Substitutions in a nanobody against a DUF1934 protein

The target is a DUF1934 domain-containing protein from Bacillota.

Target sequence: MKEDVSVRVCGVQRCPGAEEDVSELVCEGVFKHTADGWLLAYEEPSEAGTVKTLLRFADSRVTLTRRGAVRSEMTFAAGECHTIFYELPLGRLTMELHTDSVCASFDGACGTLELCYRLTVRDETVSENRLAVTLAPR

Starting nanobody, numbered sequentially along the chain: QVQLVESGGGLVQAGGSLRLSCAASGSVDGIRVMGWYRQAPGKERELVAAIFNDLGLKYYADSVKGRFTISRDNAKNTVYLQMNSLKPEDTAVYYCAAKDRETKQWYWGQGTQVTVSS

Here is the predicted structure of the unmutated complex.
């Protein structure tokens, strides 16, 4: 059953030599349990156009997909490393995403997801990150 | 078509600070990735810093880590580059880049000169 939810997304990023960078998004979304996990979809309007985000939990993995004005896909699984690519004007930037932990606790459409992960380029840490997603029924 | 306006460059003494701005307008796909590049005389243009709208991720070139900070104003399609502890080696024309949604090509601004005197 689909549930309308209030979504709070809080990101914390630390780059070497810099203070923590904290960001927050509050929006509305749709949450659905599936046979092997759950889905969360939400939209953020922006001046560049709508960005649609889908978080999928299945098989102890979280996949975060963004479409619209922004396009990306990231996979999070504790203890795993996944390659991500960004196409830039002067070439492709390749990063390795190292997932430290995936913690989720949901009771119906109410709950939290926390992802802790590091990004590296050529084996050098670029950032340490925490993403926290909080849902509540609307 | 994409329009990019850089500002904030200038002449500064070593150890000083400058803040660059890049305002993007028109059909801009920059909410996902916007970045600062620089080109010193006789050198190739290089990536300085990028901010990915994807989870707020940031990347910095080794030469600027700990001294430069990239940020964005989510409401305005504007990115900033705070440059602290400037060195003569940072002297360059600084450019930002953004993607045109209609042509799906990357476009550059005209650049802003940063000159760091010793």
């Amino acid at each position: 059953m689909k549930e309308d939810v209030s979504v709070r997304v809080c990101g914390v990023q630390r780059c070497p030599g810099a203070e923590e960078d904290v960001s927050e998004l509050v929006c509305e979304g749709v949450f659905k349990h599936t046979a092997d996990g759950w889905l969360l979809a939400y939209e953020e309007p922006s001046e560049a156009g709508t960005v649609k985000t889908l978080l999928r939990f299945a098989d102890s993995r979280v996949t975060l997909t963004r479409r619209g004005a922004v396009r990306s896909e990231m996979t999070f699984a504790a203890g795993e490393c996944h390659t991500i690519f960004y196409e830039l004007p002067l070439g492709r930037l390749t990063m390795e995403l190292h997932t430290d932990s995936v913690c989720a606790s949901f009771d119906g459409a109410c709950g939290t997801l926390e992802l802790c992960y590091r990004l590296t380029v050529r084996d050098e840490t670029v950032s340490e990150n925490r993403l926290a997603v909080t849902l509540a029924p609307r | 078509q994409v329009q990019l306006v850089e500002s904030g460059g200038g002449l500064v003494q070593a150890g000083g600070s400058l803040r660059l701005s890049c305002a993007a307008s028109g059909s801009v796909d920059g909410i996902r990735v916007m970045g600062w590049y620089r080109q010193a005389p006789g050198k190739e243009r290089e990536l300085v810093a990028a901010i990915f709208n994807d989870l707020g991720l940031k990347y910095y070139a080794d030469s600027v880590k700990g001294r430069f900070t990239i940020s964005r104003d989510n409401a305005k399609n504007t990115v900033y580059l705070q440059m602290n502890s400037l060195k003569p080696e940072d002297t360059a024309v600084y450019y930002c880049a953004a993607k045109d949604r209609e042509t799906k090509q990357w476009y550059w601004g005209q650049g802003t000169q940063v000159t760091v005197s010793s």

The structures and binding effects described here, however plausible, are computed predictions and have not been measured.

F52->Y appears, in the prediction, to impair binding severely. In the starting binder, F52 of CDR2 lies against target Y86, L93 and M95, whereas the tyrosine variant cannot be placed on the target with confidence. The only difference is a hydroxyl, so I suspect this largely hydrophobic patch has either no room or no partner for it. The starting design remains the incumbent.

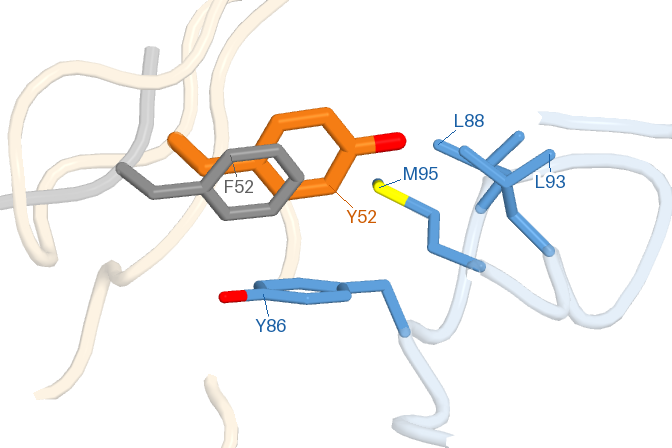
F52->Y beside target Y86, L88, L93 and M95, with the old side chain gray, the new one orange and target residues blue. Throughout, dashed lines are the polar contacts of just the one model drawn; the text counts only contacts that most of the models share.

D29->A is flagged as probably tighter than the incumbent in predicted binding. Neither residue at this CDR1 position makes a lasting contact with the target, so the contacts do not explain the gain. A29 is carried forward in the new incumbent.

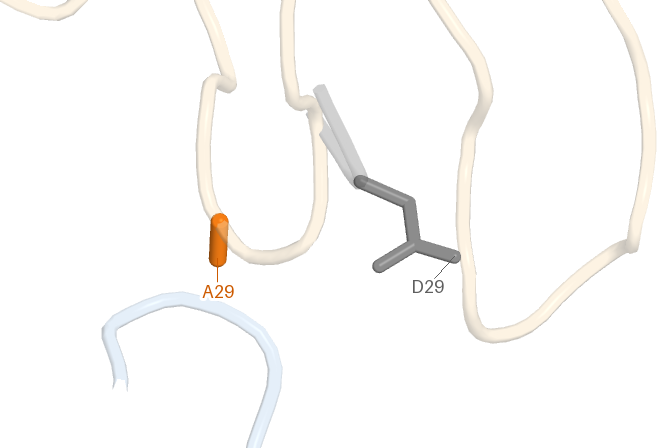
D29->A, with the old binder laid onto the new pose and no target residue close enough to draw.

The takeaway for K58->P is that predicted binding deteriorates sharply. K58 in CDR2 forms a salt bridge with target D21 and a backbone hydrogen bond to target Q13, and with proline no reliable pose emerges. Proline removes both the charge and the amide hydrogen while constraining the backbone, any of which could be responsible. The binder keeps K58.

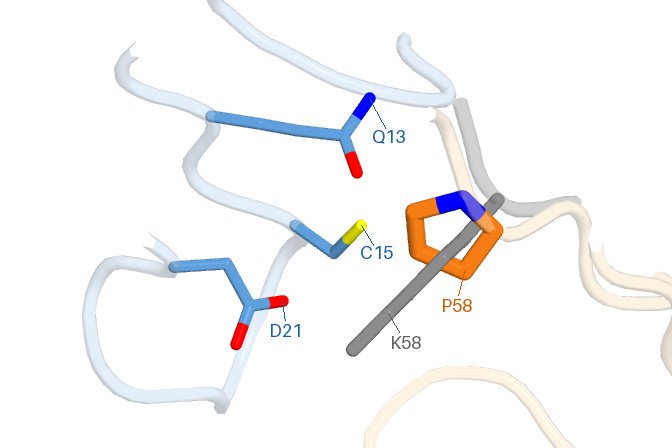
K58->P, laid onto the earlier design's pose, near target Q13, C15 and D21.

Once L55->A/G56->R/R101->N is made, the binder is expected to grip the target far more loosely than the incumbent does. In CDR2, L55 rests on target M74 and G56 grazes target Q13, while R101 in CDR3 hydrogen-bonds to the backbone of target A69. The variant has no dependable placement. Lost hydrophobic contact, crowding by arginine and a shorter reach from CDR3 are all plausible causes, but they cannot be separated here. None of the substitutions is kept.

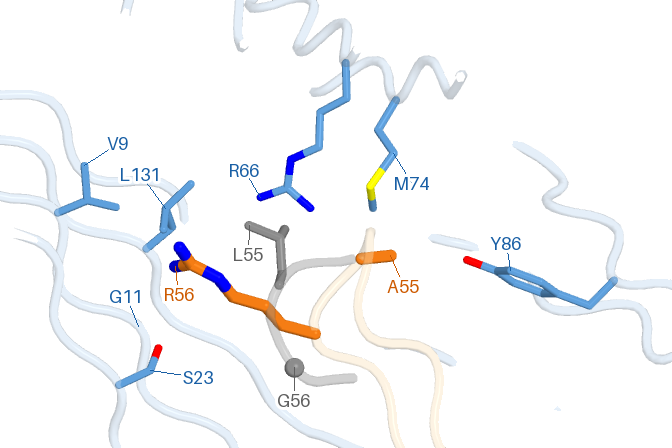
G56->R and L55->A, with target residues including R66, M74 and Y86.

With D54->S/Y59->H/R101->N, the modelled hold on the target loosens greatly. Binder D54 in CDR2 pairs with target R66, hydrogen-bonds to S72 and Y86, and touches V70 and Y86. Binder Y59, in the same loop, covers target L93, M95, V121 and V126. The variant gives up the acid, puts a smaller, more polar ring at that hydrophobic surface, and again removes the arginine that reaches target A69. It yields no trustworthy pose and no single culprit, and the incumbent stands.

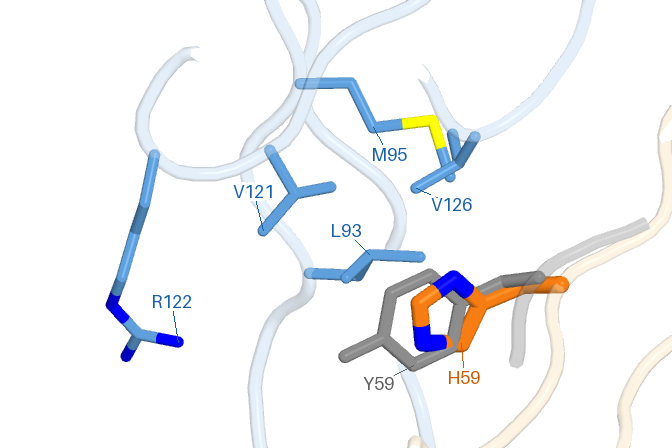
Y59->H among target L93, M95, V121, R122 and V126.

For the R32->N variant, computed binding is weaker than that of the incumbent. R32 in CDR1 only brushes target E47, and the asparagine only brushes target A69. Binder D54 also stops packing against target Y86, so the effect may be indirect, though these contacts are thin evidence. R32 stays.

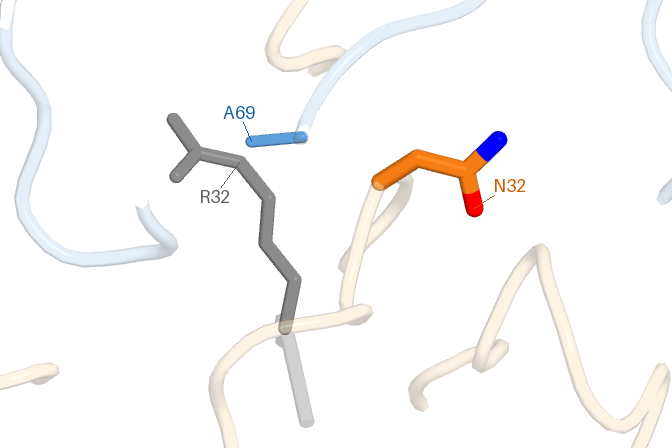
R32->N near target A69, with the old binder laid onto the new pose.

F52->I appears to impair predicted binding badly. The incumbent's phenylalanine contacts target Y86, L88 and L93, while isoleucine reaches Y86 and M95 and leaves the leucines. Nearby, binder N53 loses target V70, binder D54 its hydrogen bond to target S72, and binder Y59 its contact with target M95. Hydrophobicity alone seems insufficient, and the flat ring may help seat the rest of CDR2. F52 is retained.

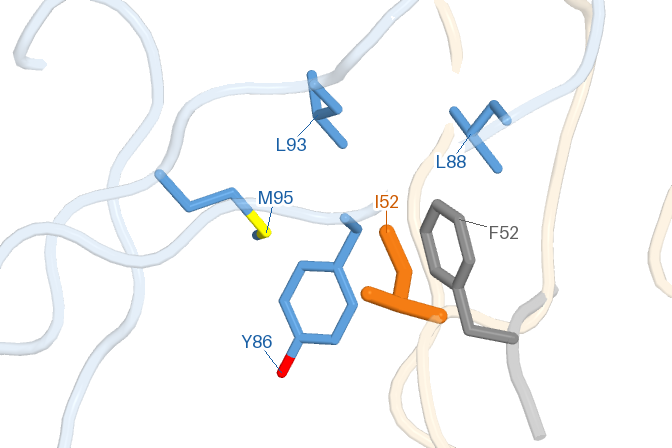
F52->I beside target Y86, L88, L93 and M95.

The prediction flags R101->Q as probably looser than the incumbent. Glutamine abandons the backbone of target A69 to lie against target E87 and hydrogen-bond to its backbone. Binder V28, V33 and K99 pick up target A48, L88 and E87 respectively, while binder W106 loses target L88. The new contacts apparently do not repay what CDR3 gives up, and the substitution is dropped.

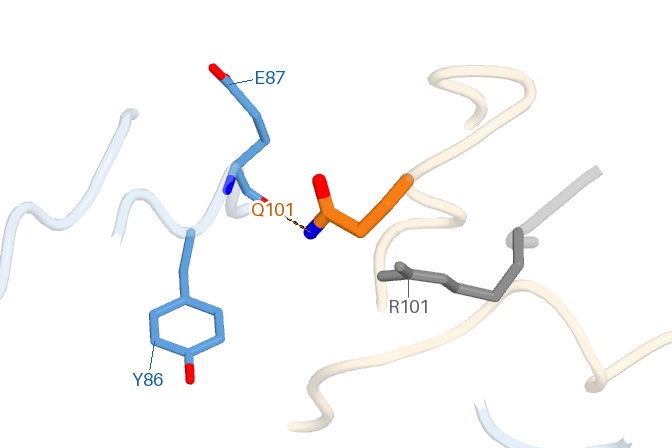
R101->Q near target Y86 and E87, with the old binder laid onto the new pose.

For G30->A, the upshot is that predicted binding holds about steady. This CDR1 position has no persistent target contact before or after, which fits a methyl group being tolerated without contributing. The incumbent keeps G30.

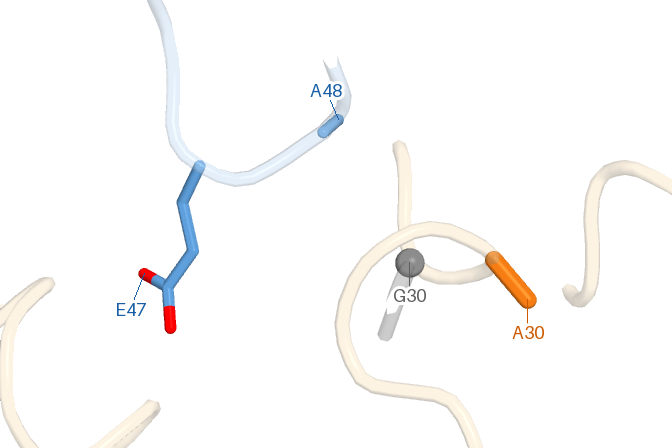
G30->A with target E47 and A48.

Once L57->I is made, the binder is predicted to grip the target more tightly than the incumbent does. Leucine at this CDR2 position contacts target L119, and isoleucine keeps that contact while adding target M95. The two side chains are the same size, so the benefit probably comes from shape, with branching nearer the backbone fitting these hydrophobic strand residues better. I57 joins A29 in the incumbent.

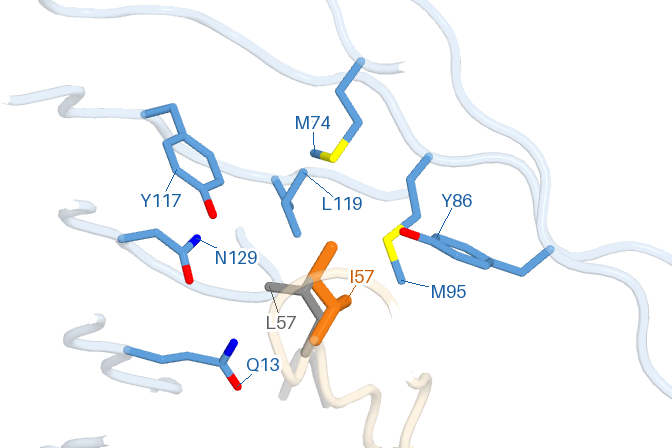
L57->I among target residues including M74, M95, Y117 and L119.

With K99->Q, the computed hold on the target loosens. K99 in CDR3 has no stable target contact, and glutamine merely skims target E87. The larger changes are elsewhere: binder R32 and V33 gain target Y86 and binder F52 gains target M95, but binder N53 leaves target V70, and binder D54 and K58 lose their hydrogen bonds to target S72 and Q13. I infer that the lysine indirectly supports the seating of CDR2. It stays.

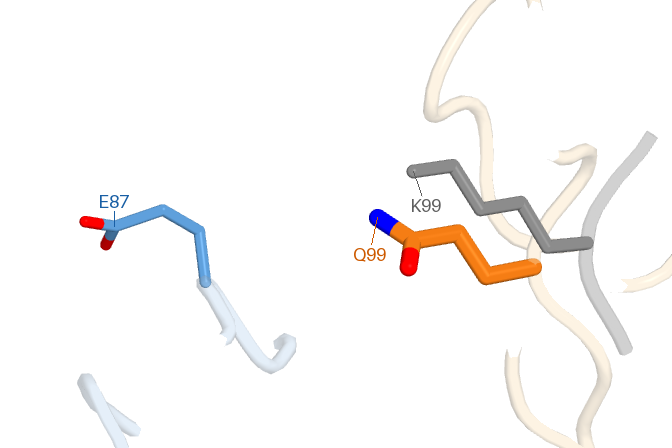
K99->Q near target E87, with the old binder laid onto the new pose.

The F52->Y variant, now made with A29 and I57 in place, has far weaker predicted binding than the incumbent. Phenylalanine here sits against target Y86, L88 and L93, and tyrosine again leaves the complex without a convincing arrangement. The hydroxyl seems no more welcome in this background, and F52 remains.

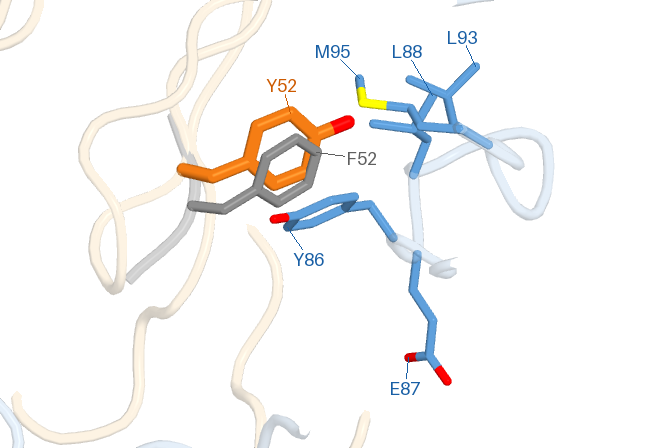
F52->Y with target Y86, E87, L88, L93 and M95.

D54->H appears to impair modelled binding heavily. Aspartate has a salt bridge to target R66 and hydrogen bonds to S72 and Y86. Histidine instead hydrogen-bonds to target E44 and lies against E44 and R66. Binder L55 and I57 lose target M74 and M95 respectively, although binder R32, I57 and K58 find new packing on target V70, M74 and Q13. A compact carboxylate probably suits the site because it can pair with the arginine and accept hydrogen bonds at once. D54 is kept.

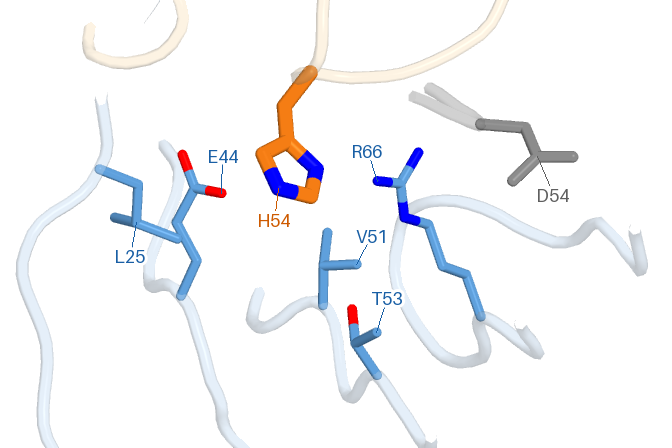
D54->H near target residues including E44 and R66, with the old binder laid onto the new pose.

I57->K/R101->K/W106->R is flagged as probably much looser than the incumbent in predicted binding. Binder K57 keeps target L119 but trades M95 for Y117. Binder K101 loses the arginine's hydrogen bonds to the backbone of target G68 and A69, and scarcely reaches E87. In CDR3, W106 spans target E87, L88 and P89, whereas arginine holds only P89, through packing and a hydrogen bond to its backbone. Binder K58 also loses its hydrogen bond to target Q13. Gains elsewhere, including a salt bridge from binder K99 to target E87, do not compensate. Putting charges on hydrophobic surfaces may be costly, but no substitution is isolated, and all are discarded.

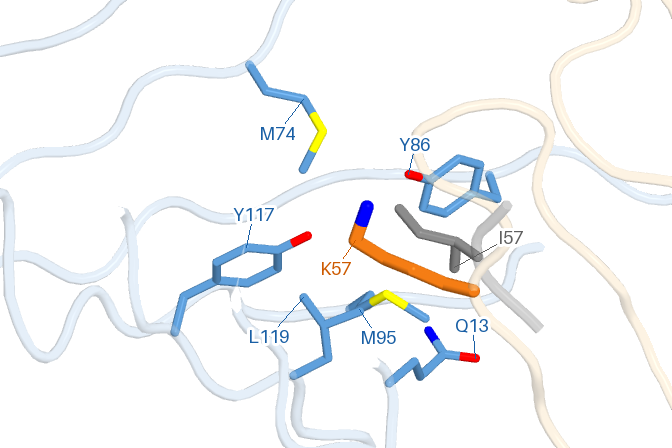
I57->K among target residues including M95, Y117 and L119.

The takeaway for R101->Y is that computed binding deteriorates. Arginine lies along target A69 and hydrogen-bonds to the backbone of G68 and A69, while tyrosine makes only a glancing contact with target E87. As with glutamine, leaving the A69 loop is the likely cost. The incumbent is unchanged.

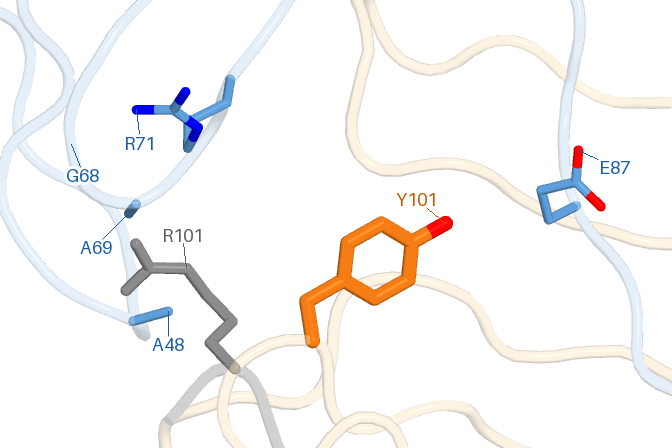
R101->Y with target residues including G68, A69 and E87.

Once R101->L is made, the binder is expected to grip the target about as tightly as the incumbent does. Leucine loses the hydrogen bonds to target G68 and A69 but still rests against A69. Set beside glutamine and tyrosine, this suggests that staying on that loop matters more than the charge or the hydrogen bonds. With no clear gain, R101 is retained.

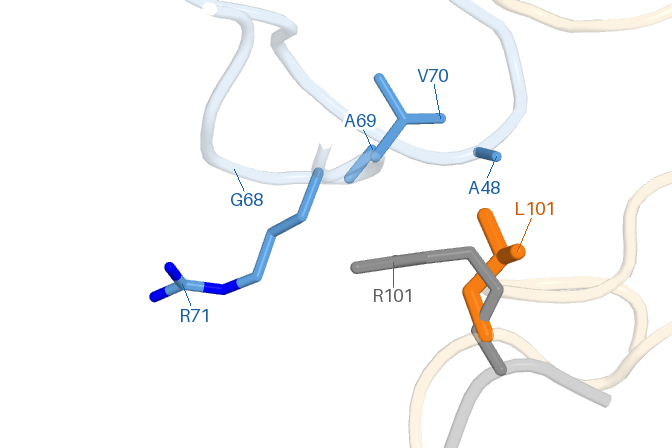
R101->L with target residues including G68, A69 and V70.

With F52->N/G56->K/R101->Y, the predicted hold on the target loosens. Binder N52 gives up target L88 and L93, stays against Y86, and hydrogen-bonds to Y86 and the E87 backbone. Binder K56, where glycine hardly met target Q13, forms a salt bridge with target E44 but sits against the like-charged R66. Binder Y101 leaves the target's A69 loop for hydrogen bonds to E87 and the L88 backbone. The whole pose shifts, bringing CDR1 onto target V70, E87 and L88 while parting binder R45, N53 and D54 from target L90, V70 and S72. That reseating might be why the loss is milder than for the lone substitutions at position 52, but the individual effects are entangled. The variant is set aside.

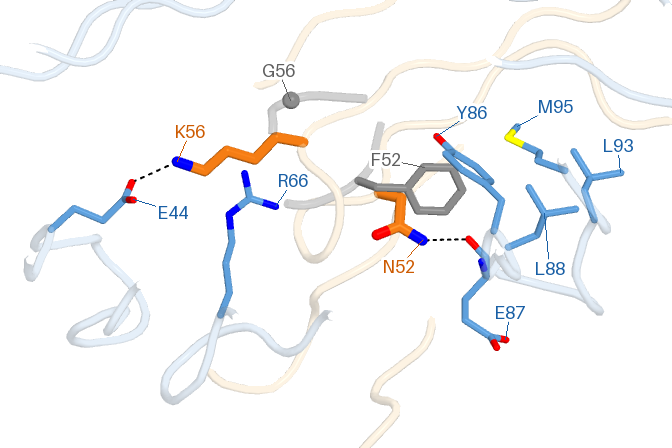
F52->N and G56->K with target residues including E44, R66, Y86 and E87.

For the M34->L/G56->S/A97->Y variant, predicted binding is stronger than that of the incumbent. Position 34 in CDR1 has no sustained target contact with either side chain. Binder S56 turns glycine's marginal contact with target Q13 into a backbone hydrogen bond. In CDR3, Y97 lies against target P89, which alanine hardly reached, and aromatic rings generally pair well with proline. Binder D54 takes over target V70 from binder N53 and loses its contacts with target Y86. The serine and tyrosine are both plausible contributors, but neither is tested alone, and the leucine could act within the fold. All three are carried forward.

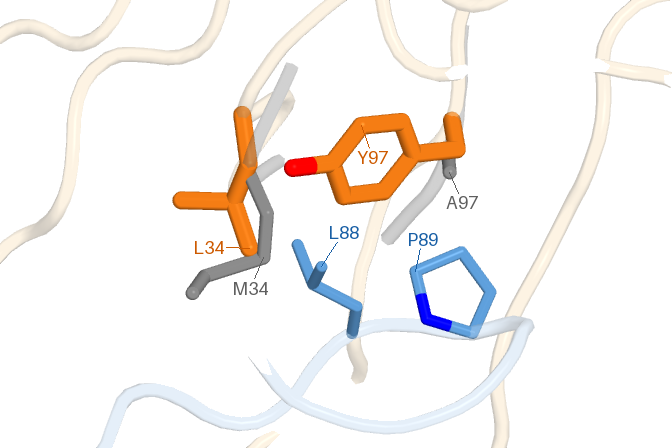
A97->Y and M34->L with target L88 and P89.

The best design overall is therefore D29->A/M34->L/G56->S/L57->I/A97->Y. It is predicted to bind far better than the starting nanobody, and its interface is modelled with confidence.

Final sequence: QVQLVESGGGLVQAGGSLRLSCAASGSVAGIRVLGWYRQAPGKERELVAAIFNDLSIKYYADSVKGRFTISRDNAKNTVYLQMNSLKPEDTAVYYCYAKDRETKQWYWGQGTQVTVSS

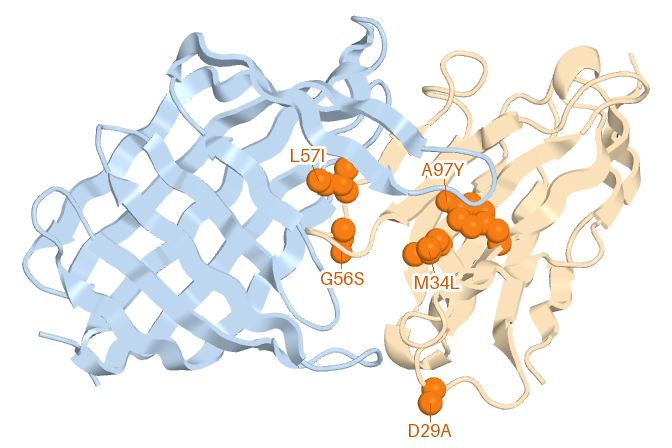
The whole final complex, with the target pale blue, the binder pale orange and the side chains that differ from the start as orange spheres.

The predictions favor a binder whose CDR2 fits closely onto the target's hydrophobic strand surface and the adjoining loop. That means phenylalanine at 52 against target Y86, L88, L93 and M95, and isoleucine in preference to leucine at 57 against target M95 and L119. Binder L55 covers target M74, and binder Y59 covers target L93, M95, V121 and V126, though neither is varied alone. Around this core, the favored polar residues are aspartate at 54 for target R66 and S72, and lysine at 58 for target D21. Backbone hydrogen bonds tie binder S56 and K58 to target Q13.

A second patch, target L88, P89 and L90, is met mainly by aromatic side chains, namely binder Y37, Y97, W106 and W108, with help from framework R45 and L47. Binder position 101 does best with a side chain that stays on target A69, either arginine or leucine. At the margins of the interface, the predictions prefer alanine to aspartate at 29 and favor keeping binder R32 and K99, for reasons the contacts leave unclear.

The predictions argue against tyrosine or isoleucine at 52, histidine at 54, proline at 58, and glutamine or tyrosine at 101. New positive charges at 56, 57 and 106 are also suspect, although they occur only alongside other substitutions. Extra contacts around target E87 repeatedly fail to make up for a disturbed CDR2 or a lost hold on the target's A69 loop, so the favored course is to preserve those and add close packing beside them.